Researcher: A tryptophan stands out near the C-terminus of this target, a SKP1-like protein from Pentapetalae, and we have an 81-residue minibinder to set against it.

The target sequence is: MSTKIIELKSNDGETFKVEEKVAIQSQTIAHMVEDDCANSEIPLPNVTGKILSLVIEYCKKHNVDEANPISAEELKKWDEKFLEIDQPTLFELILGANYLNIKSLLDLTCQTVADMITGKTLDEIRAHFNIENDFTPEEEEEIRRENQWAFE

The starting binder is: QKKKRKNFKFFFFKKFEKEVKKVEKETENEEEKEELKELGHLYQLIALWIYSSKNQPELAEIFFDYFSSKVRKFIKKIRKR

Structure prediction before any mutation:
Amino acid sequence: MSTKIIELKSNDGETFKVEEKVAIQSQTIAHMVEDDCANSEIPLPNVTGKILSLVIEYCKKHNVDEANPISAEELKKWDEKFLEIDQPTLFELILGANYLNIKSLLDLTCQTVADMITGKTLDEIRAHFNIENDFTPEEEEEIRRENQWAFE
Amino acid sequence: QKKKRKNFKFFFFKKFEKEVKKVEKETENEEEKEELKELGHLYQLIALWIYSSKNQPELAEIFFDYFSSKVRKFIKKIRKR
């Protein structure tokens, strides 16, 4: 019938007005709409306004029932540009996509991380993601010895 | 408790590593051998990163599920031959 607007509220108080067809790309939000929770603001306690704005941007771009002819190649280039974000934001977006249950975004962001670590050493990965090395020298040597085929 | 989780995930990855090495020894196709090495390396890097990611266990679980799914699919492909 008419276009319905869903009002979302992030955990830090920011509100967003989004078309229902865009918002229900999130299975989490779709279930809330089905349960008649959409009559007022839908609070999203696990997503900041920063991350929610990125999710909404992704969902708007991926809403393909428009008369706009976007090729798969064009959409792929958009996704690549969209994910030119800093590492802390990328990790927050992964958590947001998981909480909101948006499988295409979750797969896309996880693959971006996988691409980042391909060909890197353990020390490079730890430095890149600011991950503490809590292995003892003995544990590191054991891991290297048991996985020698991967380090050649 | 943390030590127990660390050992559980490490043993899980070692189980998949065993399966990869078993398939690698059985195949004579050099392209498949190289793919297996790349998947094993990626799997190991992800496992060590997850194992070391003390402050983001939910994120580590998401990555573990995603990457092990890709490795598992590859192993099934090789075993069908």

Where does the binder sit?

Modeller: Its first helix lies against that tryptophan, target W149. The second reaches target F91, L122 and F135, and the third runs from target I94 to Q111. All structures and binding effects here are computed, and none is measured.

Researcher: The first step is L48N/L59I. Binder L48 in helix 2 rests on target L122, and L59 in helix 3 on target F91 and I94. What happens?

Modeller: Predicted affinity decreases, and the starting design remains the current lead. The variant cannot be placed reliably on the target. A polar asparagine may suit the greasy surface around L122 poorly, but either mutation could be responsible.

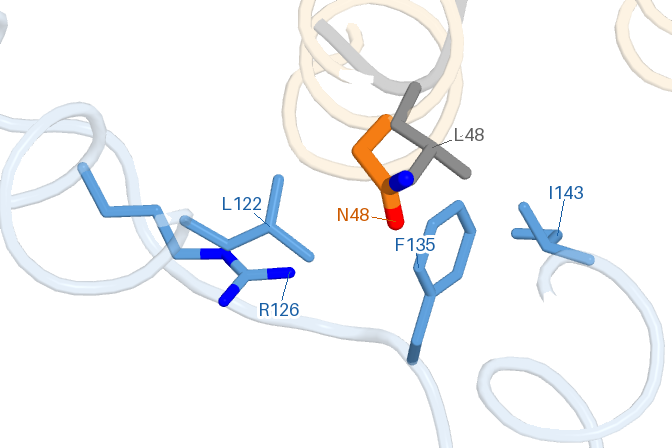
Binder L48N beside target L122, R126, F135 and I143, with the old side chain gray, the new one orange and target residues blue, as in all close-ups. In every panel, a dashed line is a polar contact in that particular model; some don't hold up in repeat predictions, and the text doesn't count them.

Researcher: What about K54R/Y66L? Loop residue K54 touches target D134, while Y66 in helix 3 covers target D107, C110 and Q111 and hydrogen bonds to Q111.

Modeller: That pair is predicted to bind far worse and is dropped. No dependable pose emerges. Arginine keeps the charge, whereas leucine gives up both ring and hydroxyl, so I suspect Y66L, though it is not isolated.

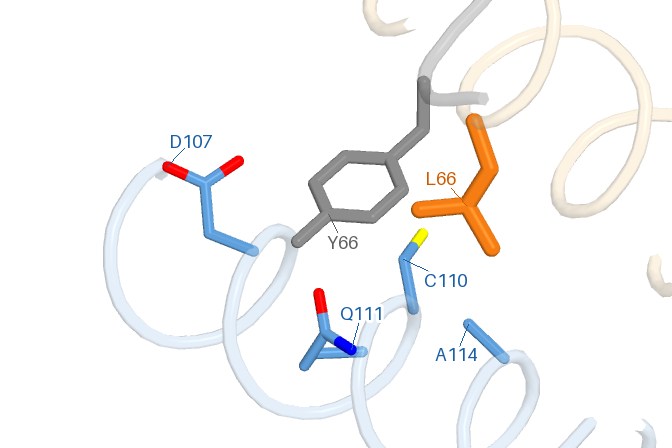
Y66L, laid onto the earlier pose, with target D107, C110, Q111 and A114.

Researcher: Next is Q44M/L45F, in helix 2. Q44 only grazes target A150 and F151, and L45 grazes target I117.

Modeller: Predicted affinity increases, making this the current lead. M44 nestles among target L122, I143, N147 and F151, and F45 meets target V113, I117 and F129. The binder shifts, bringing its V20 against target W149. These hydrophobic side chains probably fill space that was loosely occupied, and the credit belongs to the pair.

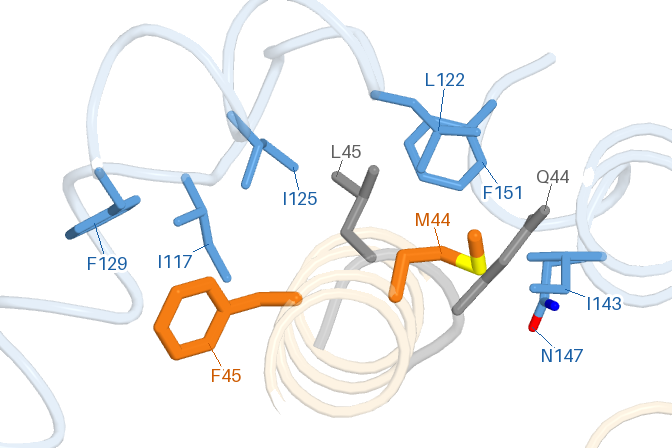
Q44M and L45F among target I117, L122, I125, F129, I143, N147 and F151.

Researcher: And F45Y/L48N? F45 has those new contacts, and L48 now lies against target L122, I125, R126 and F135.

Modeller: This is predicted to be harmful, so the lead stands. Y45 touches target I117 and I125, leaving V113 and F129. N48 hydrogen bonds to target R126 but loses the leucine's packing, and binder K73 approaches the like-charged target K103. Polar groups seem a poor trade in this hydrophobic patch.

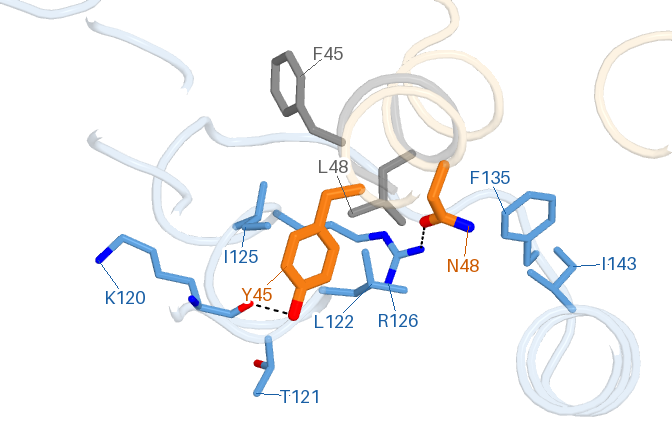
F45Y and L48N near target K120, T121, L122, I125, R126, F135 and I143.

Researcher: Suppose that same leucine changes alone, as L48I?

Modeller: It is predicted to be harmless, without a gain, and L48 stays. Isoleucine keeps target L122 and I125 and exchanges R126 and F135 for I131. The patch apparently accepts more than one nonpolar shape.

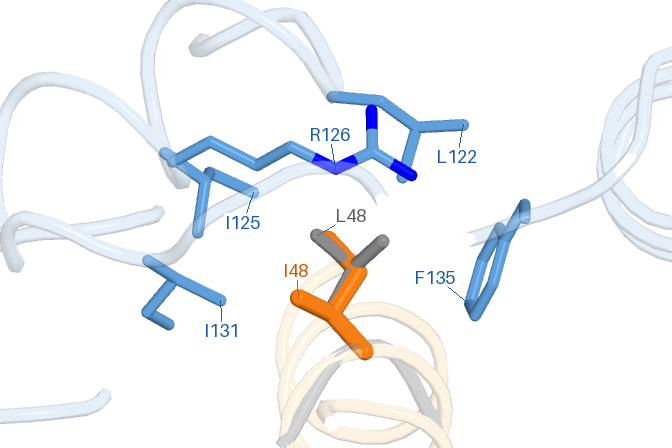
L48I with target L122, I125, R126, I131 and F135.

Researcher: How about K14M/Y51S? K14 in helix 1 has no lasting target contact, and Y51 in helix 2 leans on target F135 and I143.

Modeller: Predicted affinity is about the same, and neither is kept. M14 also stays clear of the target. S51 still touches F135 but loses I143, while binder E38 nears the like-charged target D115. The large ring at 51 appears dispensable.

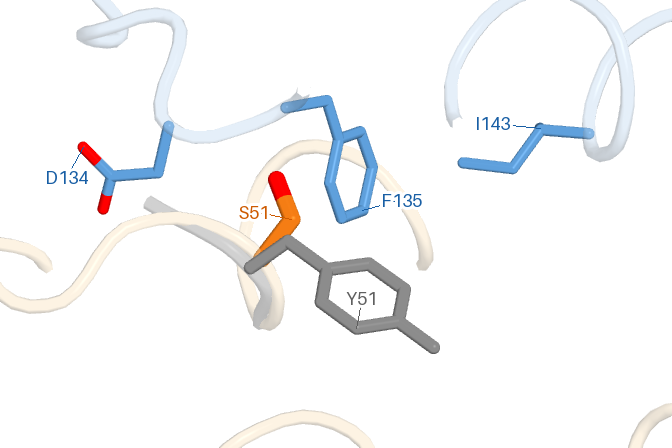
Y51S beside target D134, F135 and I143.

Researcher: Then Y43M. This helix 2 tyrosine sits against target N147.

Modeller: The mutation is predicted to be neutral, so Y43 remains. Methionine only brushes N147, which suggests that close packing there contributes little in this lead.

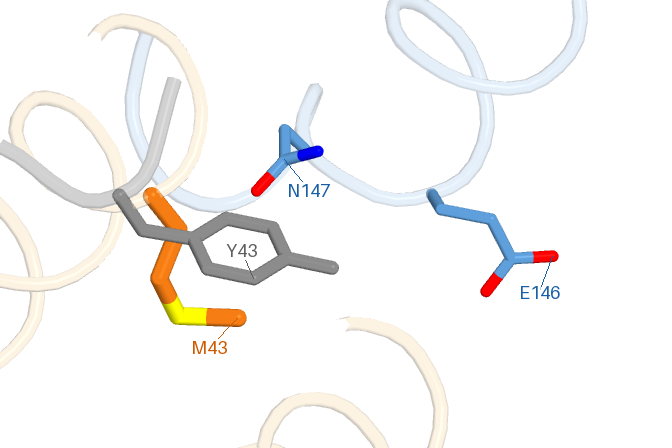
Y43M next to target E146 and N147.

Researcher: What does K22R/E24S do in helix 1? K22 has no persistent target contact, and E24 just skims target W149.

Modeller: It is predicted to boost binding and becomes the current lead. R22 still has no steady partner, but S24 settles against W149. Binder K9 gains a salt bridge to target E142, F13 meets target E146, and E38 hydrogen bonds to target Q111. Removing a negative charge may help helix 1 approach this acidic stretch, though the two mutations are not separated.

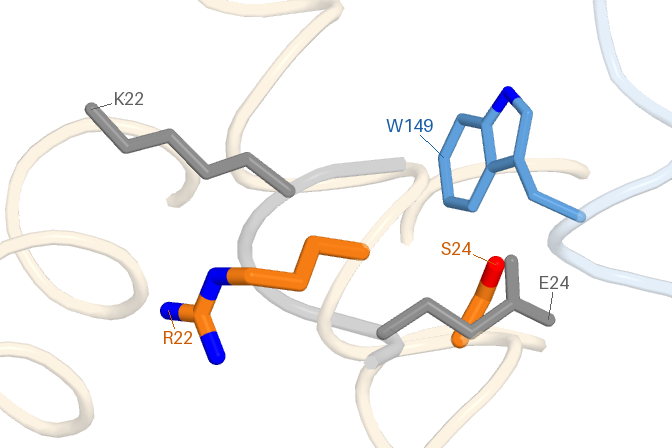
E24S and K22R, with target W149.

Researcher: Now Y43L. In this lead, Y43 hydrogen bonds to target E146 as well as touching N147.

Modeller: The variant is predicted to bind worse and is set aside. Leucine hardly reaches N147 and cannot bond to E146. Also lost are the K9 salt bridge, the F13 contact and binder H41's bond to the target K120 backbone, although binder S53 gains a bond to target D134 and F67 reaches target A114. A polar link to E146 may help seat this lead, even if the earlier one tolerated methionine.

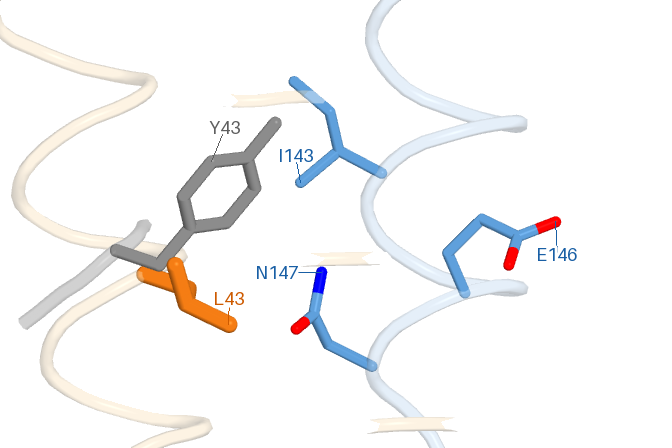
Y43L with target I143, E146 and N147.

Researcher: And Q56N/E58D? Q56 in the loop and E58 in helix 3 both make glancing contact with target L95.

Modeller: Predicted binding hardly moves, and the lead is unchanged. Both shorter side chains still skim L95, so their length seems unimportant. Binder F45 and L48 pick up target I131, and K54 forms a salt bridge with target E132, with no net benefit.

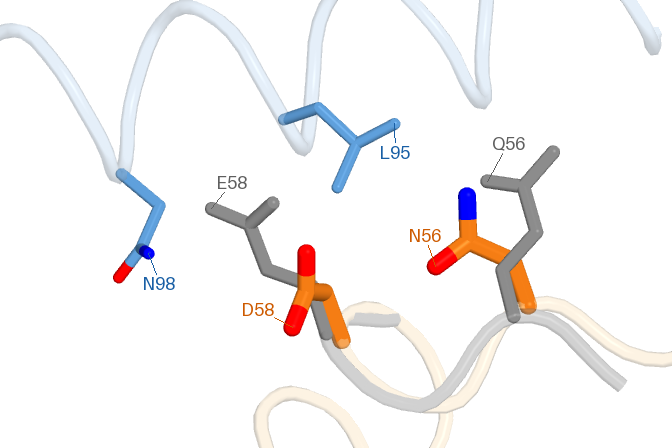
E58D and Q56N near target L95 and N98.

Researcher: What about H41Y/F63N? H41 in helix 2 lies along target I117 through K120 and F151, hydrogen bonding to the G119 and K120 backbone. F63 in helix 3 contacts target F91, I94 and V113.

Modeller: Predicted affinity decreases sharply, so both are discarded. There is no trustworthy pose to inspect. Tyrosine may be too long to reproduce the histidine's backbone bonds, and asparagine puts a small polar group on a hydrophobic surface. Either could explain it.

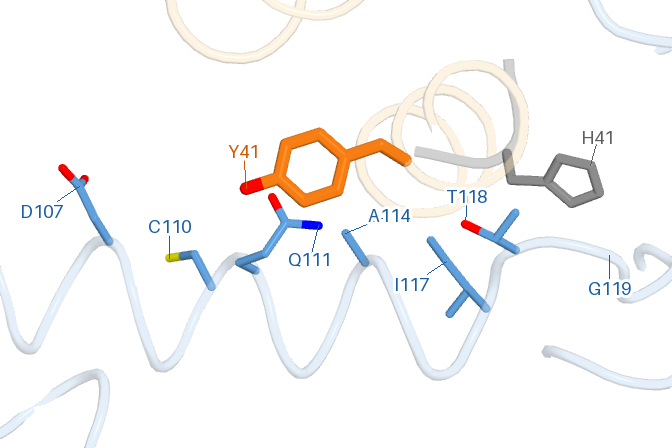
H41Y, overlaid on the earlier pose, with target D107, C110, Q111, A114, I117, T118 and G119.

Researcher: Next, S24L/Y43K. S24 touches target W149, and Y43 engages target E146 and N147.

Modeller: The pair is predicted to be harmless but no better, and is not adopted. L24 keeps W149, and K43 forms a salt bridge with E146, consistent with a polar partner being useful there. Helix 1 trades contacts: the salt bridge to target E139 passes from R5 to K6, K9 and F13 lose their hold on E142 and E146, and F16 reaches W149.

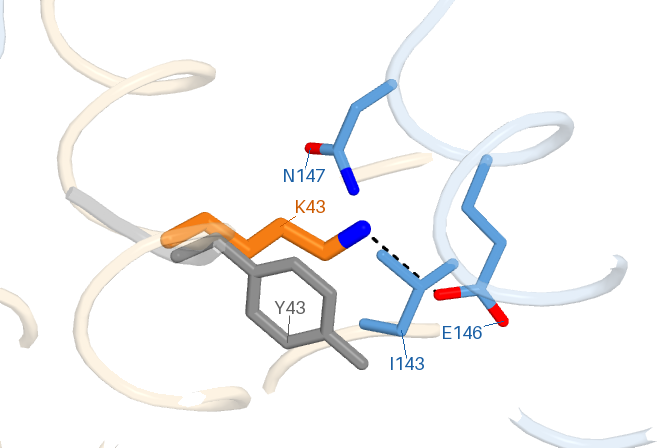
Y43K beside target I143, E146 and N147.

Researcher: And W49L? That helix 2 tryptophan rests on target F91 and I131.

Modeller: It is predicted to be helpful, giving a new current lead. Yet L49 has no steady target contact. Instead, binder F45 reaches F91, the G40 backbone hydrogen bonds to target N147, and K9 lies closer against target E142. Binder L42 loses target I117, and F63 loses F91. Perhaps the bulky ring keeps its neighbours from settling, and removing it lets helix 2 sit better.

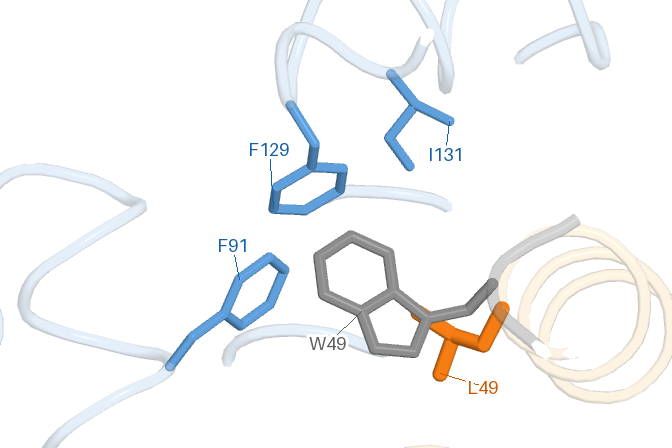
W49L with target F91, F129 and I131.

Researcher: How does K25Y/L59I fare? K25 in helix 1 is free of steady target contacts, and L59 touches target F91, I94 and L95.

Modeller: Predicted affinity stays level, so the lead holds. Y25 finds no partner, and I59 keeps the leucine's contacts, although the G40 bond and E58's contact with L95 disappear. This makes L48N the likelier culprit in the first step, bearing in mind that the surrounding design differs.

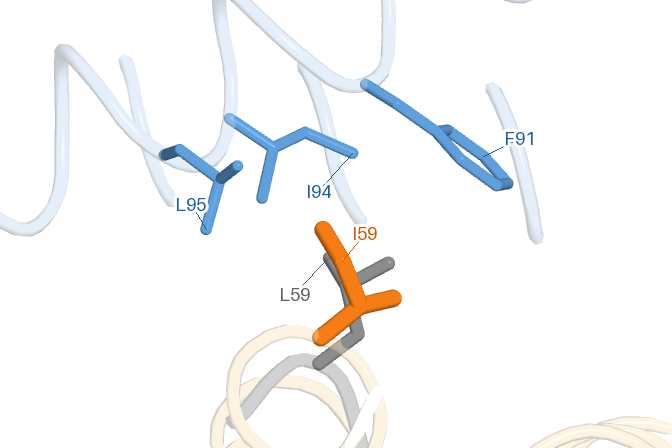
L59I against target F91, I94 and L95.

Researcher: Then S52I/L59V. Loop residue S52 lightly touches target I131 and D134, and L59 sits as before.

Modeller: This is predicted to diminish binding greatly and is rejected. No convincing complex forms in the prediction. Valine may be too short for the F91 patch, or isoleucine may crowd the loop, and this step cannot tell them apart.

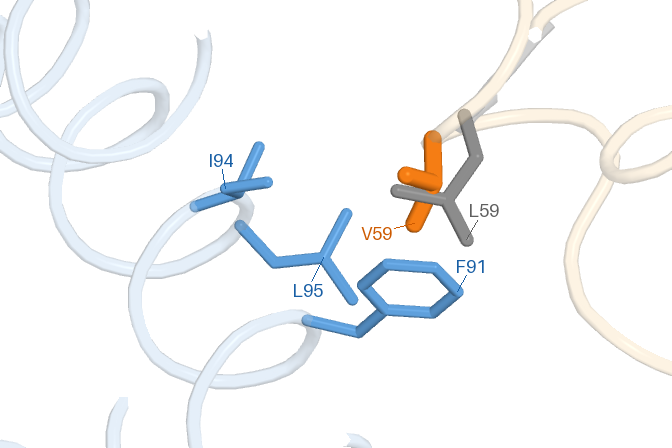
L59V with target F91, I94 and L95.

Researcher: What about K9R/L48A? K9 in helix 1 forms salt bridges with target E142 and E146, and L48 contacts target L122, I125, R126 and F135.

Modeller: The predicted effect is neutral, and neither carries forward. R9 has no stable contact, and A48 touches only target I131. Binder F45 also reaches I131, and the Y51 backbone bonds to that of target D134, which may compensate. Those salt bridges look optional, and position 48 seems to tolerate shrinking better than turning polar.

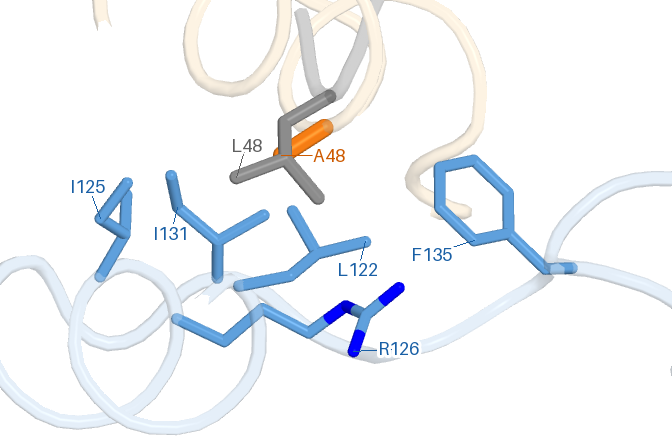
L48A amid target L122, I125, R126, I131 and F135.

Researcher: And E34K/L59M? E34 in helix 2 brushes target T118, and L59 has its F91, I94 and L95 contacts.

Modeller: It is predicted to bind about equally well, leaving the lead in place. K34 makes no lasting contact, while M59 reaches the same residues as leucine. A nonpolar side chain of roughly that size appears sufficient.

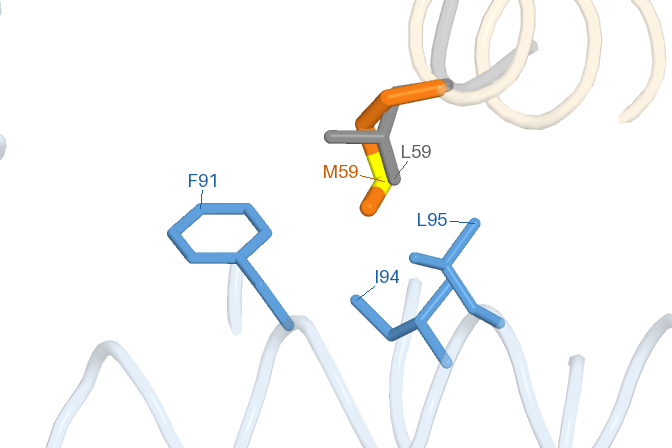
L59M beside target F91, I94 and L95.

Researcher: Now K21G/M44K. K21 in helix 1 grazes target W149, and M44 in this lead rests on target L122.

Modeller: Predicted affinity decreases, so neither is retained. G21 loses the contact, while K44 touches L122 and F151. Binder Y43 gains contacts with target N147 and W149, but E17 nears the like-charged target E146, K9 loses E142, and K37 loses target T118. A charge in hydrophobic surroundings could be costly, as could a glycine loosening the helix.

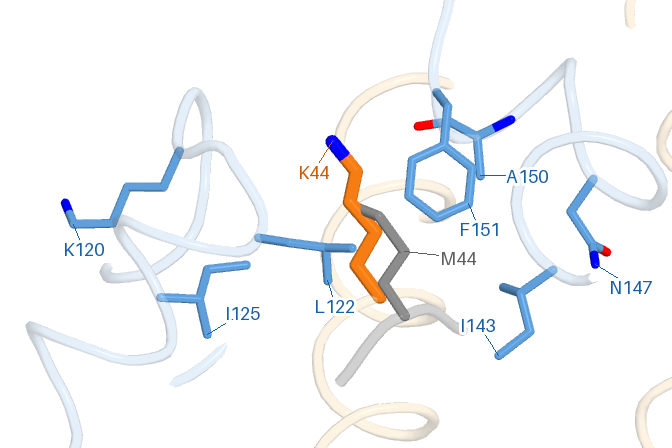
M44K among target K120, L122, I125, I143, N147, A150 and F151.

Researcher: What happens with L36N/A47G, in helix 2? L36 lies against target W149, and A47 against target I143.

Modeller: The pair is predicted to be very harmful and is dropped. The binder's position becomes uncertain. Both mutations remove nonpolar surface and favor a helix less, so lost packing and a weakened helix are both plausible causes.

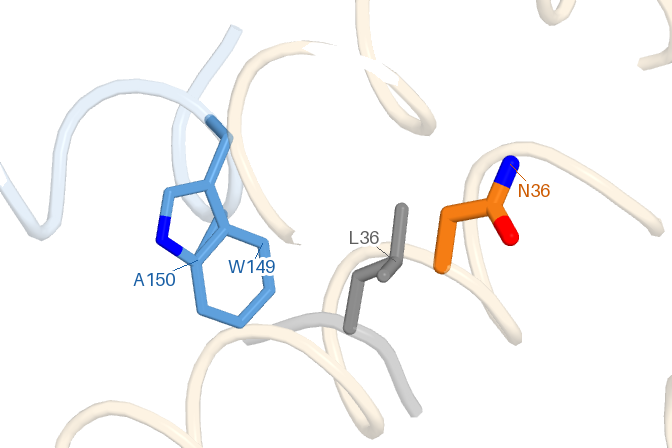
L36N, placed on the earlier pose, with target W149 and A150.

Researcher: Which design comes out best overall?

Modeller: The one carrying K22R/E24S/Q44M/L45F/W49L. It is predicted to bind far better than the start, with a confidently modelled interface.

Its sequence is: QKKKRKNFKFFFFKKFEKEVKRVSKETENEEEKEELKELGHLYMFIALLIYSSKNQPELAEIFFDYFSSKVRKFIKKIRKR

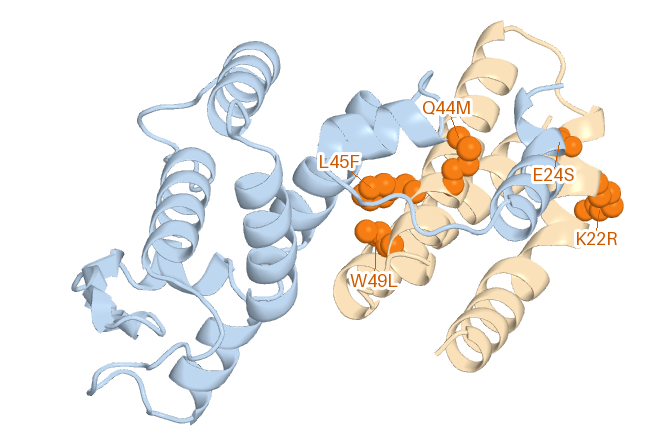
The final complex, with the target pale blue, the binder pale orange and side chains that differ from the start shown as orange spheres.

Researcher: So what does this target want from a binder?

Modeller: The predictions favor a broad hydrophobic face centred on helix 2: methionine at 44 against target L122, phenylalanine at 45 against target F91, V113, I117 and F129, and a nonpolar residue at 48. Leucine is preferred to tryptophan at 49. Helix 3 extends that face with leucine, isoleucine or methionine at 59 and phenylalanine at 63. Binder V20, L36 and L39 gather around target W149, and A47 meets target I143.

Around this face, they favor H41 bonding to the target backbone, Y66 bonding to target Q111, tyrosine or lysine at 43 facing target E146, and an uncharged residue at 24.

They argue against leucine at 43 and, with less certainty because those mutations come in pairs, against polar or charged replacements at 36, 44, 45, 48 and 63, glycine within the helices, replacing H41 or Y66, and combining a bulkier residue at 52 with a shorter one at 59.